Questions for a nanobody and its BolA-family target

Target, a BolA family transcriptional regulator from unclassified Rickettsiales (possibly one domain of it): MKIKIYHKLKSFFDPSILEVENESELHKGHSQSPNSGNSHFFVKIKSQKLSNVSKVNGQRMIYDVLSEEMSNEIHALRIKILY
Binder, the starting nanobody, with both chains numbered straight along the sequence shown: EVQLVESGGGLVQAGESLRLSCAASGSTIANNFVGWYRQPPGKQREGVAAIFVGDITAYAESVKGRFAISKANAKNTVYLQMNSLRPEDTAVYYCKVNKNGRYYWGQGTQVTVSS

Backbone model:
């Protein structure tokens, strides 16, 4: 999941900074849900394609790229856009 | 409900061009994310091109300079112009629309590029 998120964001945003962290274990302590360890992620991203849009629209663009993953497996996505 | 119908696929030789169309019904594509994805044989579906809200476009690195996404809001249609096609562009191509937290896929159109 982490690698899939990274490649999608890299492909569409061509960012100068891109960090993707899986936070699933930090959030739960131990009860990994019966599903998977792919429930919580953090994205830090800096991209010219995000620099001229509002913070809200920039977050929407990232959600739109990851809409399938958000619908199926990702429960929470924390986003930090660097300007 | 939103329905998407892709067309324009086919068999072409390397170096040729194709234009894919995605006709939307049941809702407008204006002010929504629209994108083209492809699934090569034996591989996972990958993003190709997108128009975001605010008309910002983005392309996968492998197609930059060769493919162009566009839309005609009056026709409620999204296009993908594919130039300088290569055998590795062979895939089923899908359009996707995100609206109100939901996403919709078309059924796909086959593009085959022979050498």
């Amino acid at each position: 999941m982490k690698i899939k998120i990274y490649h999608k964001l890299k492909s569409f945003f061509d960012p100068s900074i891109l960090e993707v962290e899986n936070e699933s274990e930090l959030h739960k302590g131990h009860s990994q849900s019966p599903n998977s360890g792919n429930s919580h992620f953090f994205v830090k991203i800096k991209s010219q394609k995000l620099s001229n849009v509002s913070k809200v629209n920039g977050q929407r663009m990232i959600y739109d790229v990851l809409s399938e993953e958000m619908s199926n497996e990702i429960h929470a996505l924390r986003i930090k856009i660097l300007y | 409900e939103v329905q998407l119908v892709e067309s324009g696929g086919g068999l072409v030789q390397a170096g040729e061009s194709l234009r894919l169309s995605c006709a939307a019904s049941g809702s407008t594509i204006a002010n929504n994310f629209v994108g083209w994805y492809r699934q090569p044989p034996g591989k996972q579906r990958e993003g190709v091109a997108a128009i975001f809200v605010g008309d910002i476009t983005a392309y996968a690195e492998s197609v930059k300079g060769r493919f162009a996404i566009s839309k005609a809001n009056a026709k409620n249609t999204v296009y993908l112009q594919m130039n300088s096609l290569r055998p590795e562009d062979t895939a089923v191509y899908y359009c996707k629309v995100n609206k109100n937290g939901r996403y919709y896929w078309g059924q796909g159109t086959q593009v085959t590029v022979s050498s």

The structures and every effect on binding discussed here are computed, read from how a structure prediction model scores the interface; none is measured.

Start with two mutations made together, F33I/N100D. Position 33 is in CDR1 and position 100 in CDR3. The model settles on no trustworthy pose for the starting design, our first parent sequence, so we can't say what Phe33 or Asn100 touches. Does F33I/N100D cost us anything in binding to the target?

Prediction: No, it gains binding, and this variant becomes the parent sequence. A readable pose now appears. Ile33 packs against the target's Arg60 and Asp64, and Asp100 lightly touches Arg60. Opposite charges probably help at position 100, but the mutations arrive together, so neither can claim the gain.

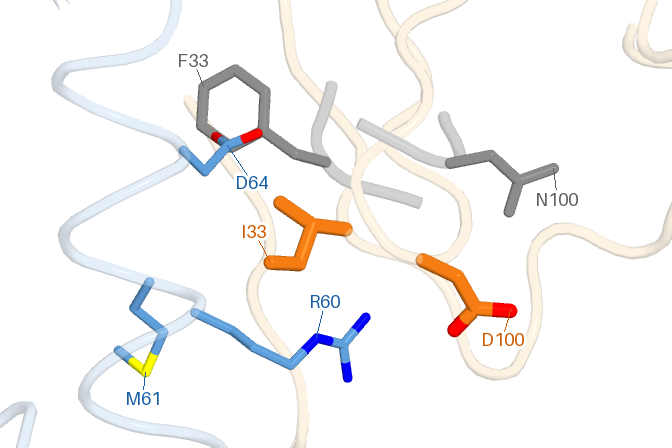
F33I and N100D beside the target's Arg60, Met61 and Asp64, with old side chains in gray, new ones in orange and target residues in blue. In every panel, a dashed line is a polar contact in that particular model; some don't hold up in repeat predictions, and the text doesn't count them.

Next comes I33N/I56W. In the parent sequence, Ile33 packs on the target's Arg60 and Asp64, while Ile56, in CDR2, packs on Lys49 and Met61. Say whether I33N/I56W raises binding.

Prediction: It doesn't; it lowers it by a wide margin, and the parent sequence stays. No reliable pose remains from which to read new contacts. Asn33 is polar where Ile33 is greasy, and Trp56 is much bulkier than Ile56. Either could be to blame, and this variant can't tell us which.

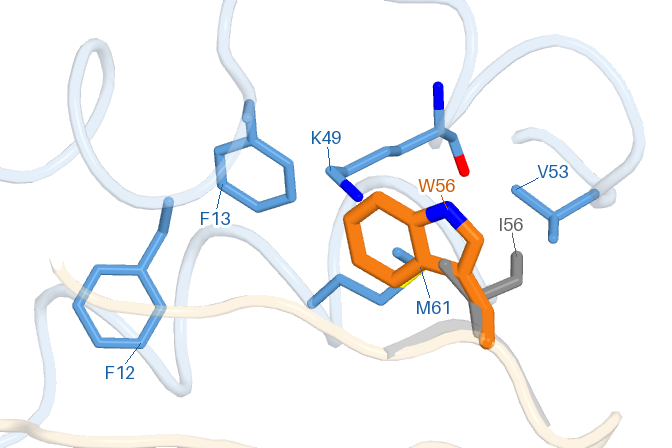
I56W laid onto the parent's pose, near the target's Phe12, Phe13, Lys49, Val53 and Met61.

Now take position 56 alone, with I56Y. The residue being replaced is still the Ile56 that packs on the target's Lys49 and Met61. For the I56Y variant, indicate the direction of any change in binding to the target.

Prediction: Sharply downward: binding deteriorates, and the parent sequence is kept. The model gives no dependable placement for Tyr56. With a single mutation, the loss belongs to this position. A likely reason is that a large aromatic ring with a polar hydroxyl doesn't suit a space that holds a compact aliphatic side chain.

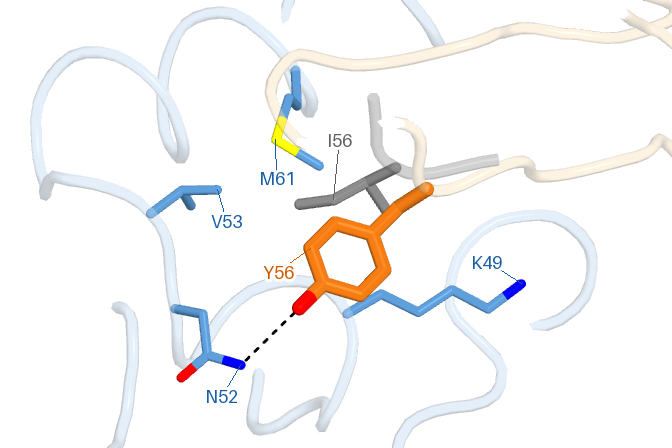
I56Y beside the target's Lys49, Asn52, Val53 and Met61.

Consider F52I/Y103F. In CDR2, Phe52 packs on the target's Phe13, Met61 and Val65. In CDR3, Tyr103 packs on Ser67. Tell me whether F52I/Y103F affects how the binder binds the target.

Prediction: It seems to: binding weakens greatly, so the parent sequence carries on. There is no trusted pose to show where Ile52 and Phe103 go. Ile52 lacks the aromatic ring that Phe52 offers a greasy patch, and Phe103 lacks tyrosine's hydroxyl. Either change may contribute.

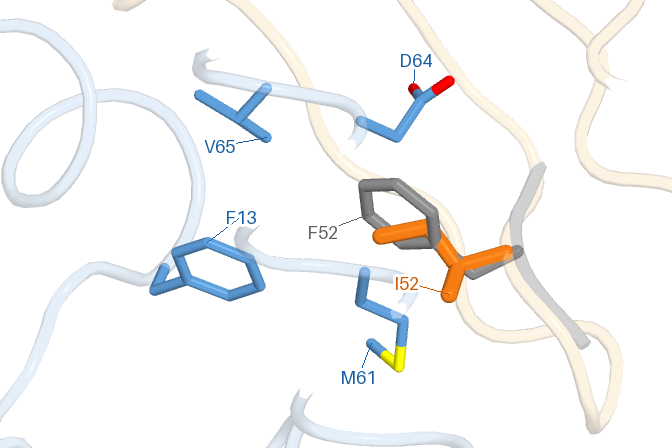
F52I laid onto the parent's pose, near the target's Phe13, Met61, Asp64 and Val65.

Here is a pair within CDR2, I56D/A58M. Ile56 packs on the target's Lys49 and Met61; Ala58 packs on Phe12 and Lys49. How's binding affected by I56D/A58M?

Prediction: Negatively, and by a lot; the parent sequence is unchanged. The new contacts can't be read with any confidence. Asp56 could attract Lys49, but it gives up the greasy surface that suits Met61, while Met58 is far larger than Ala58. The two effects can't be separated here.

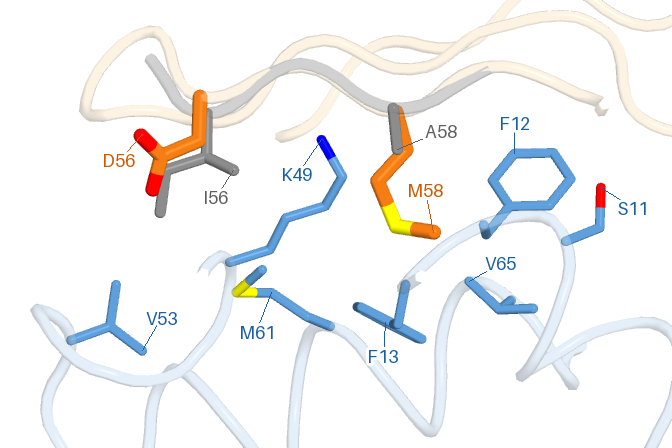
I56D and A58M laid onto the parent's pose, near target residues including Phe12, Lys49 and Met61.

Try the other acid at position 56, paired with a large residue at position 50: A50F/I56E. Ala50, also in CDR2, only grazes the target's Phe12, and Ile56 has its usual partners, Lys49 and Met61. Does the A50F/I56E variant still hold onto the target as well as before?

Prediction: No, it holds on much less well, and the parent sequence remains. Again the model commits to no pose. Glu56 replaces a greasy side chain with a charged one, and Phe50 brings a bulky ring to a spot held by a small residue. Both are plausible causes, neither proven.

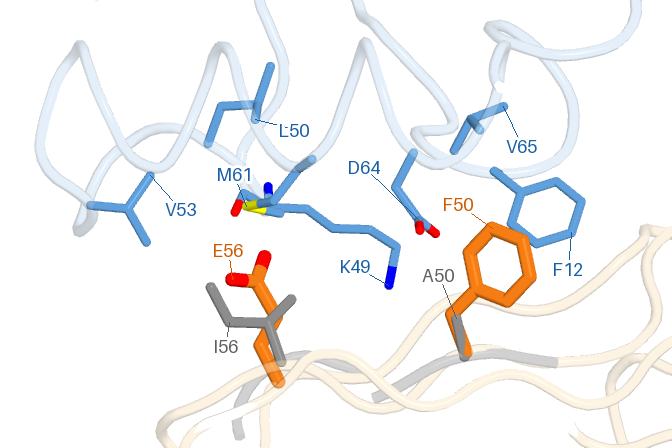
A50F and I56E laid onto the parent's pose, near target residues including Phe12, Lys49 and Met61.

What if position 50 shrinks instead? In A50G/F52L, Ala50 starts with its light touch on the target's Phe12, and Phe52 with its packing on Phe13, Met61 and Val65. Does A50G/F52L cost us anything in binding to the target?

Prediction: Yes, a large share of binding is lost, and the parent sequence holds its place. Neither Gly50 nor Leu52 can be placed reliably. Leu52 is still greasy but has no aromatic ring, which may matter beside Phe13. Gly50 might also contribute, so the cause stays open.

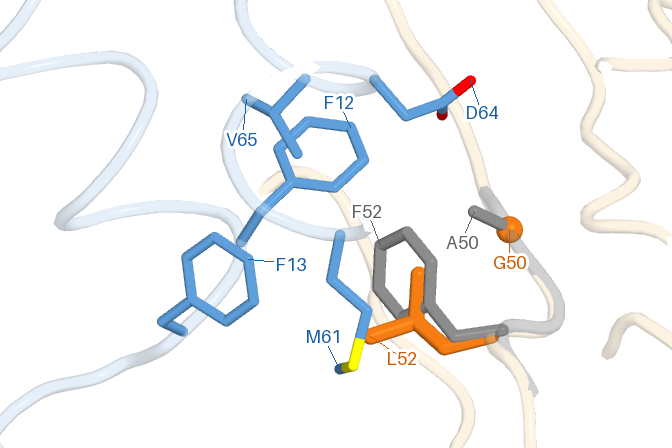
A50G and F52L laid onto the parent's pose, near the target's Phe12, Phe13, Met61, Asp64 and Val65.

Move to CDR3 with N98D/Y103N. Asn98 hydrogen-bonds to the target's Asp64 and packs against it, while Tyr103 packs on Ser67. Say whether N98D/Y103N raises binding.

Prediction: It doesn't; it lowers it severely, and the parent sequence stands. No contacts can be assigned to the new residues. Asp98 would bring a negative charge towards the negative Asp64, a likely source of repulsion. Asn103 also gives up an aromatic ring, so the blame may be shared.

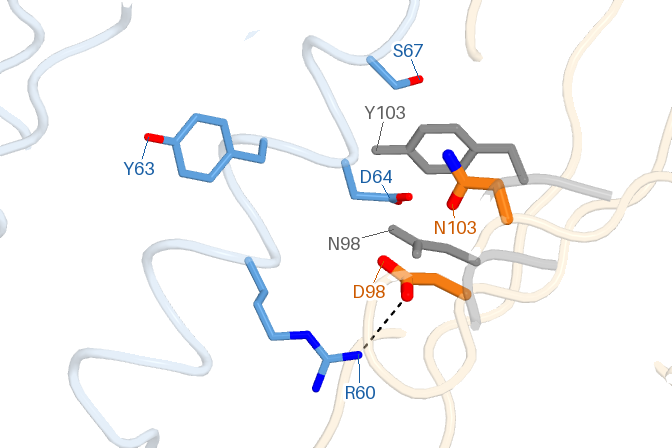
N98D and Y103N beside the target's Arg60, Tyr63, Asp64 and Ser67.

Two quiet positions come next, in T28S/G54N. Neither Thr28 in CDR1 nor Gly54 in CDR2 makes a steady contact with the target. For the T28S/G54N variant, indicate the direction of any change in binding to the target.

Prediction: Upward: binding improves, and this variant is the new parent sequence. Asn54 now lightly touches the target's Asn52 and Val53, in a loop, and the binder's Val53 packs on the target's Val53 and Met61. Ser28 still makes no steady contact. That hints at Asn54 as the helper, though the paired test doesn't prove it.

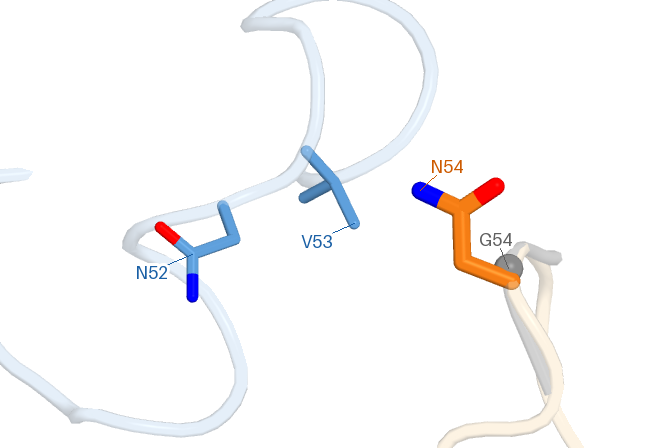
G54N beside the target's Asn52 and Val53.

Stay at that position for N54S. In the new parent sequence, Asn54 makes only light contact with the target's Asn52 and Val53. Tell me whether N54S affects how the binder binds the target.

Prediction: It seems to: binding weakens dramatically, and the parent sequence is retained. The model offers no firm pose for Ser54. Serine is shorter and may not reach the loop as asparagine does, but such light contacts don't explain a loss this large.

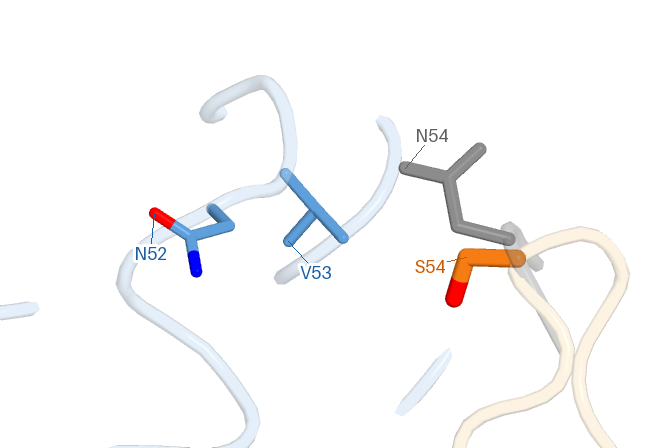
N54S laid onto the parent's pose, near the target's Asn52 and Val53.

Return to position 52, this time alone, with F52N. Phe52 packs on the target's Phe13, Met61 and Val65. How's binding affected by F52N?

Prediction: Negatively, with a large loss; the parent sequence goes forward as it is. Asn52 has no contacts we can trust. Here the effect belongs to position 52 itself, and the likely reason is simple: a small polar side chain is a poor match for three greasy neighbors.

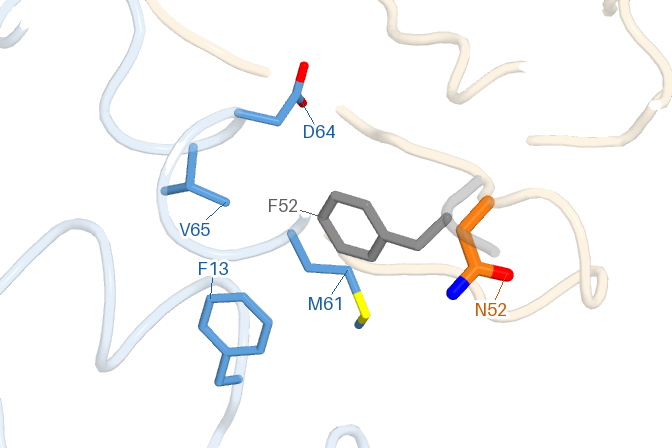
F52N laid onto the parent's pose, near the target's Phe13, Met61, Asp64 and Val65.

At the end of CDR2 sits A58F/Y59H. Ala58 packs on the target's Phe12, and Tyr59 makes a hydrogen bond to Ser11 through its own backbone. Does the A58F/Y59H variant still hold onto the target as well as before?

Prediction: No, it holds on far less well, and the parent sequence is kept. There is no settled pose to read. Phe58 is much larger than Ala58 and may crowd the target's Phe12. His59 changes too, so this variant alone can't assign the loss.

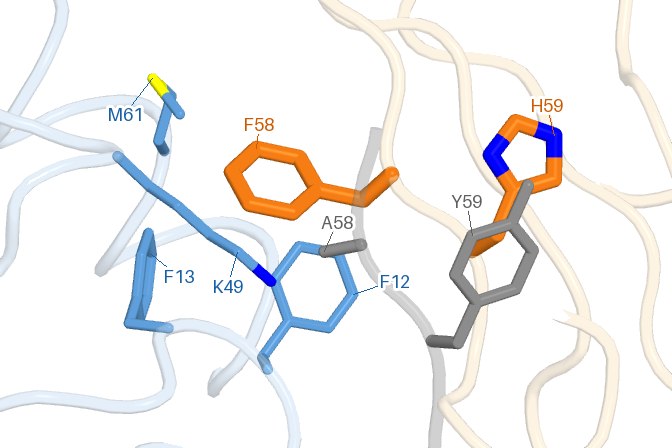
A58F and Y59H beside the target's Phe12, Phe13, Lys49 and Met61.

Now go the other way in size, with A58G. Ala58 packs on the target's Phe12, and glycine would remove its small side chain. Does A58G cost us anything in binding to the target?

Prediction: No, it gains binding, and by a large amount; it becomes the parent sequence. Gly58 only brushes the target's Phe12 and Lys49, while the binder's Lys64, in the framework, now packs on Ser11. Perhaps less bulk at position 58 lets the surroundings fit more closely.

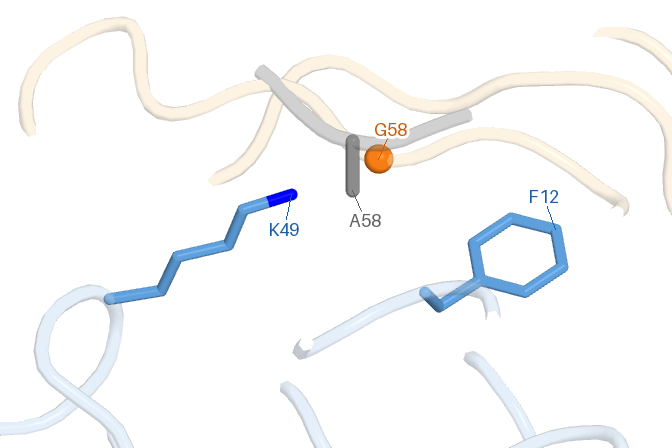
A58G beside the target's Phe12 and Lys49.

Next, I33V/Y103R. Ile33 packs on the target's Arg60, Met61 and Asp64, and Tyr103 packs on Ser67. Say whether I33V/Y103R raises binding.

Prediction: It doesn't; it lowers it heavily, and the parent sequence survives. New contacts can't be read. Val33 is slightly smaller than Ile33, and Arg103 swaps an aromatic ring for a long charged chain. The second change looks more drastic, but the pair leaves the cause undecided.

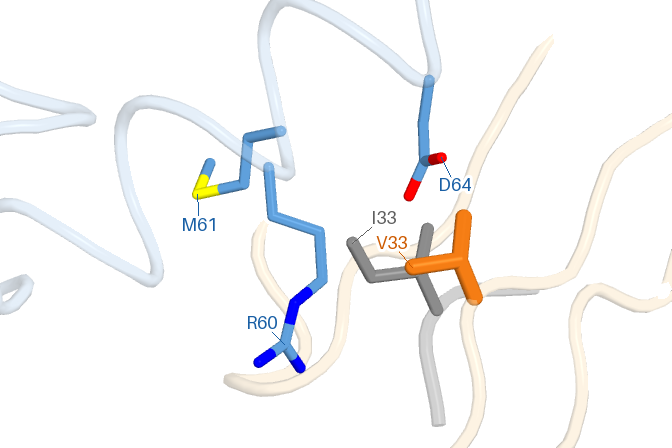
I33V beside the target's Arg60, Met61 and Asp64.

Back to position 56 with a gentler mutation, I56L. Ile56 packs on the target's Lys49 and Met61. For the I56L variant, indicate the direction of any change in binding to the target.

Prediction: No directional change, so the parent sequence is kept. Leu56 still packs on Lys49 but no longer on Met61. Elsewhere, Asn54 gains a side-chain hydrogen bond to the backbone of Lys49. Leucine is as greasy as isoleucine and the same size, which probably explains why it is tolerated.

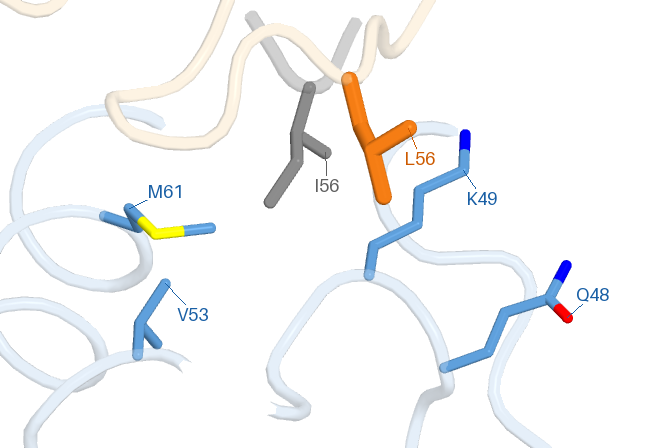
I56L beside the target's Gln48, Lys49, Val53 and Met61.

Now V53Y, also in CDR2. The binder's Val53 packs on the target's Val53, Asn57 and Met61. Tell me whether V53Y affects how the binder binds the target.

Prediction: It seems to: binding improves, and this variant becomes the parent sequence. Tyr53 packs on Asn57, Arg60 and Met61, giving up the target's Val53 but gaining Arg60. A larger aromatic side chain likely covers more of this helical surface.

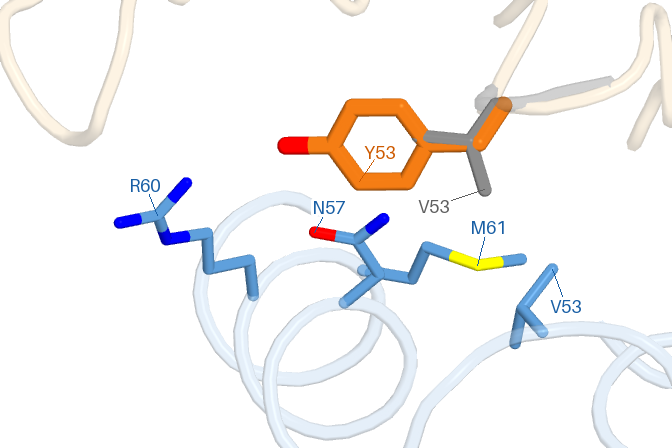
V53Y beside the target's Val53, Asn57, Arg60 and Met61.

Last, Y59F. Tyr59's listed contact is a hydrogen bond from its backbone to the target's Ser11. How's binding affected by Y59F?

Prediction: It isn't, really, and the parent sequence stays. Phe59 keeps the same backbone hydrogen bond. That bond doesn't depend on the side chain's hydroxyl, which probably explains the tie.

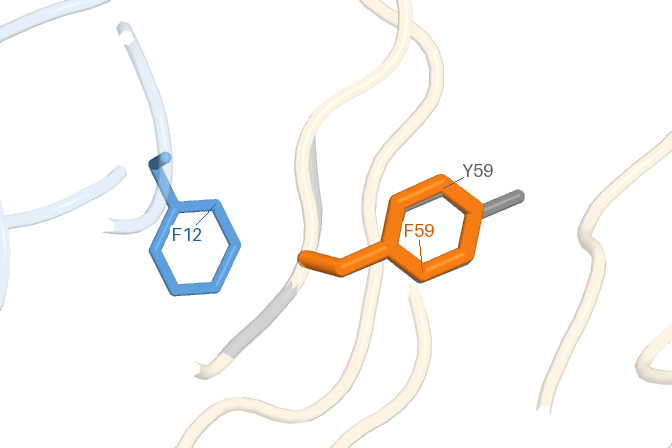
Y59F beside the target's Phe12.

The overall best is therefore the V53Y variant, which also carries F33I, N100D, T28S, G54N and A58G. Its binding is predicted to be far better than the starting design's.

Final design: EVQLVESGGGLVQAGESLRLSCAASGSSIANNIVGWYRQPPGKQREGVAAIFYNDITGYAESVKGRFAISKANAKNTVYLQMNSLRPEDTAVYYCKVNKDGRYYWGQGTQVTVSS

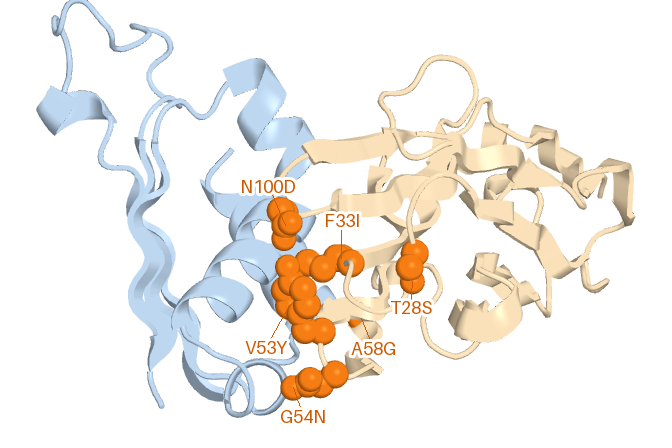
The whole final complex, with the target in pale blue, the binder in pale orange and the side chains that differ from the start as orange spheres.

So what does this target want from a binder? The predictions favor a greasy CDR2 core. Position 52 wants phenylalanine against Phe13, Met61 and Val65: asparagine alone fails there, and isoleucine and leucine fail in pairs. Position 56 wants a compact aliphatic side chain: isoleucine and leucine score alike, tyrosine fails alone, and tryptophan and both acids fail in company. Position 53 favors tyrosine over valine.

Around that core, size and reach matter. Position 58 favors glycine, and larger residues there appear only in losing pairs. Position 54 favors asparagine over serine, for reasons the contacts only partly show. Position 59 accepts tyrosine or phenylalanine, since its backbone makes the bond.

Charge should complement the target. In the final model, the binder's Lys96 pairs with Asp64, Arg45 with Glu68, Lys64 with Asp14, and Asp100 with Arg60. These are sensible to keep, though only position 100 is varied here, and never alone. Avoid adding a negative charge near Asp64, as N98D does, though that warning comes from a pair. Isoleucine at 33, alanine at 50 and tyrosine at 103 are also the safer choices, but every test of them comes with a second mutation, so hold those lessons loosely.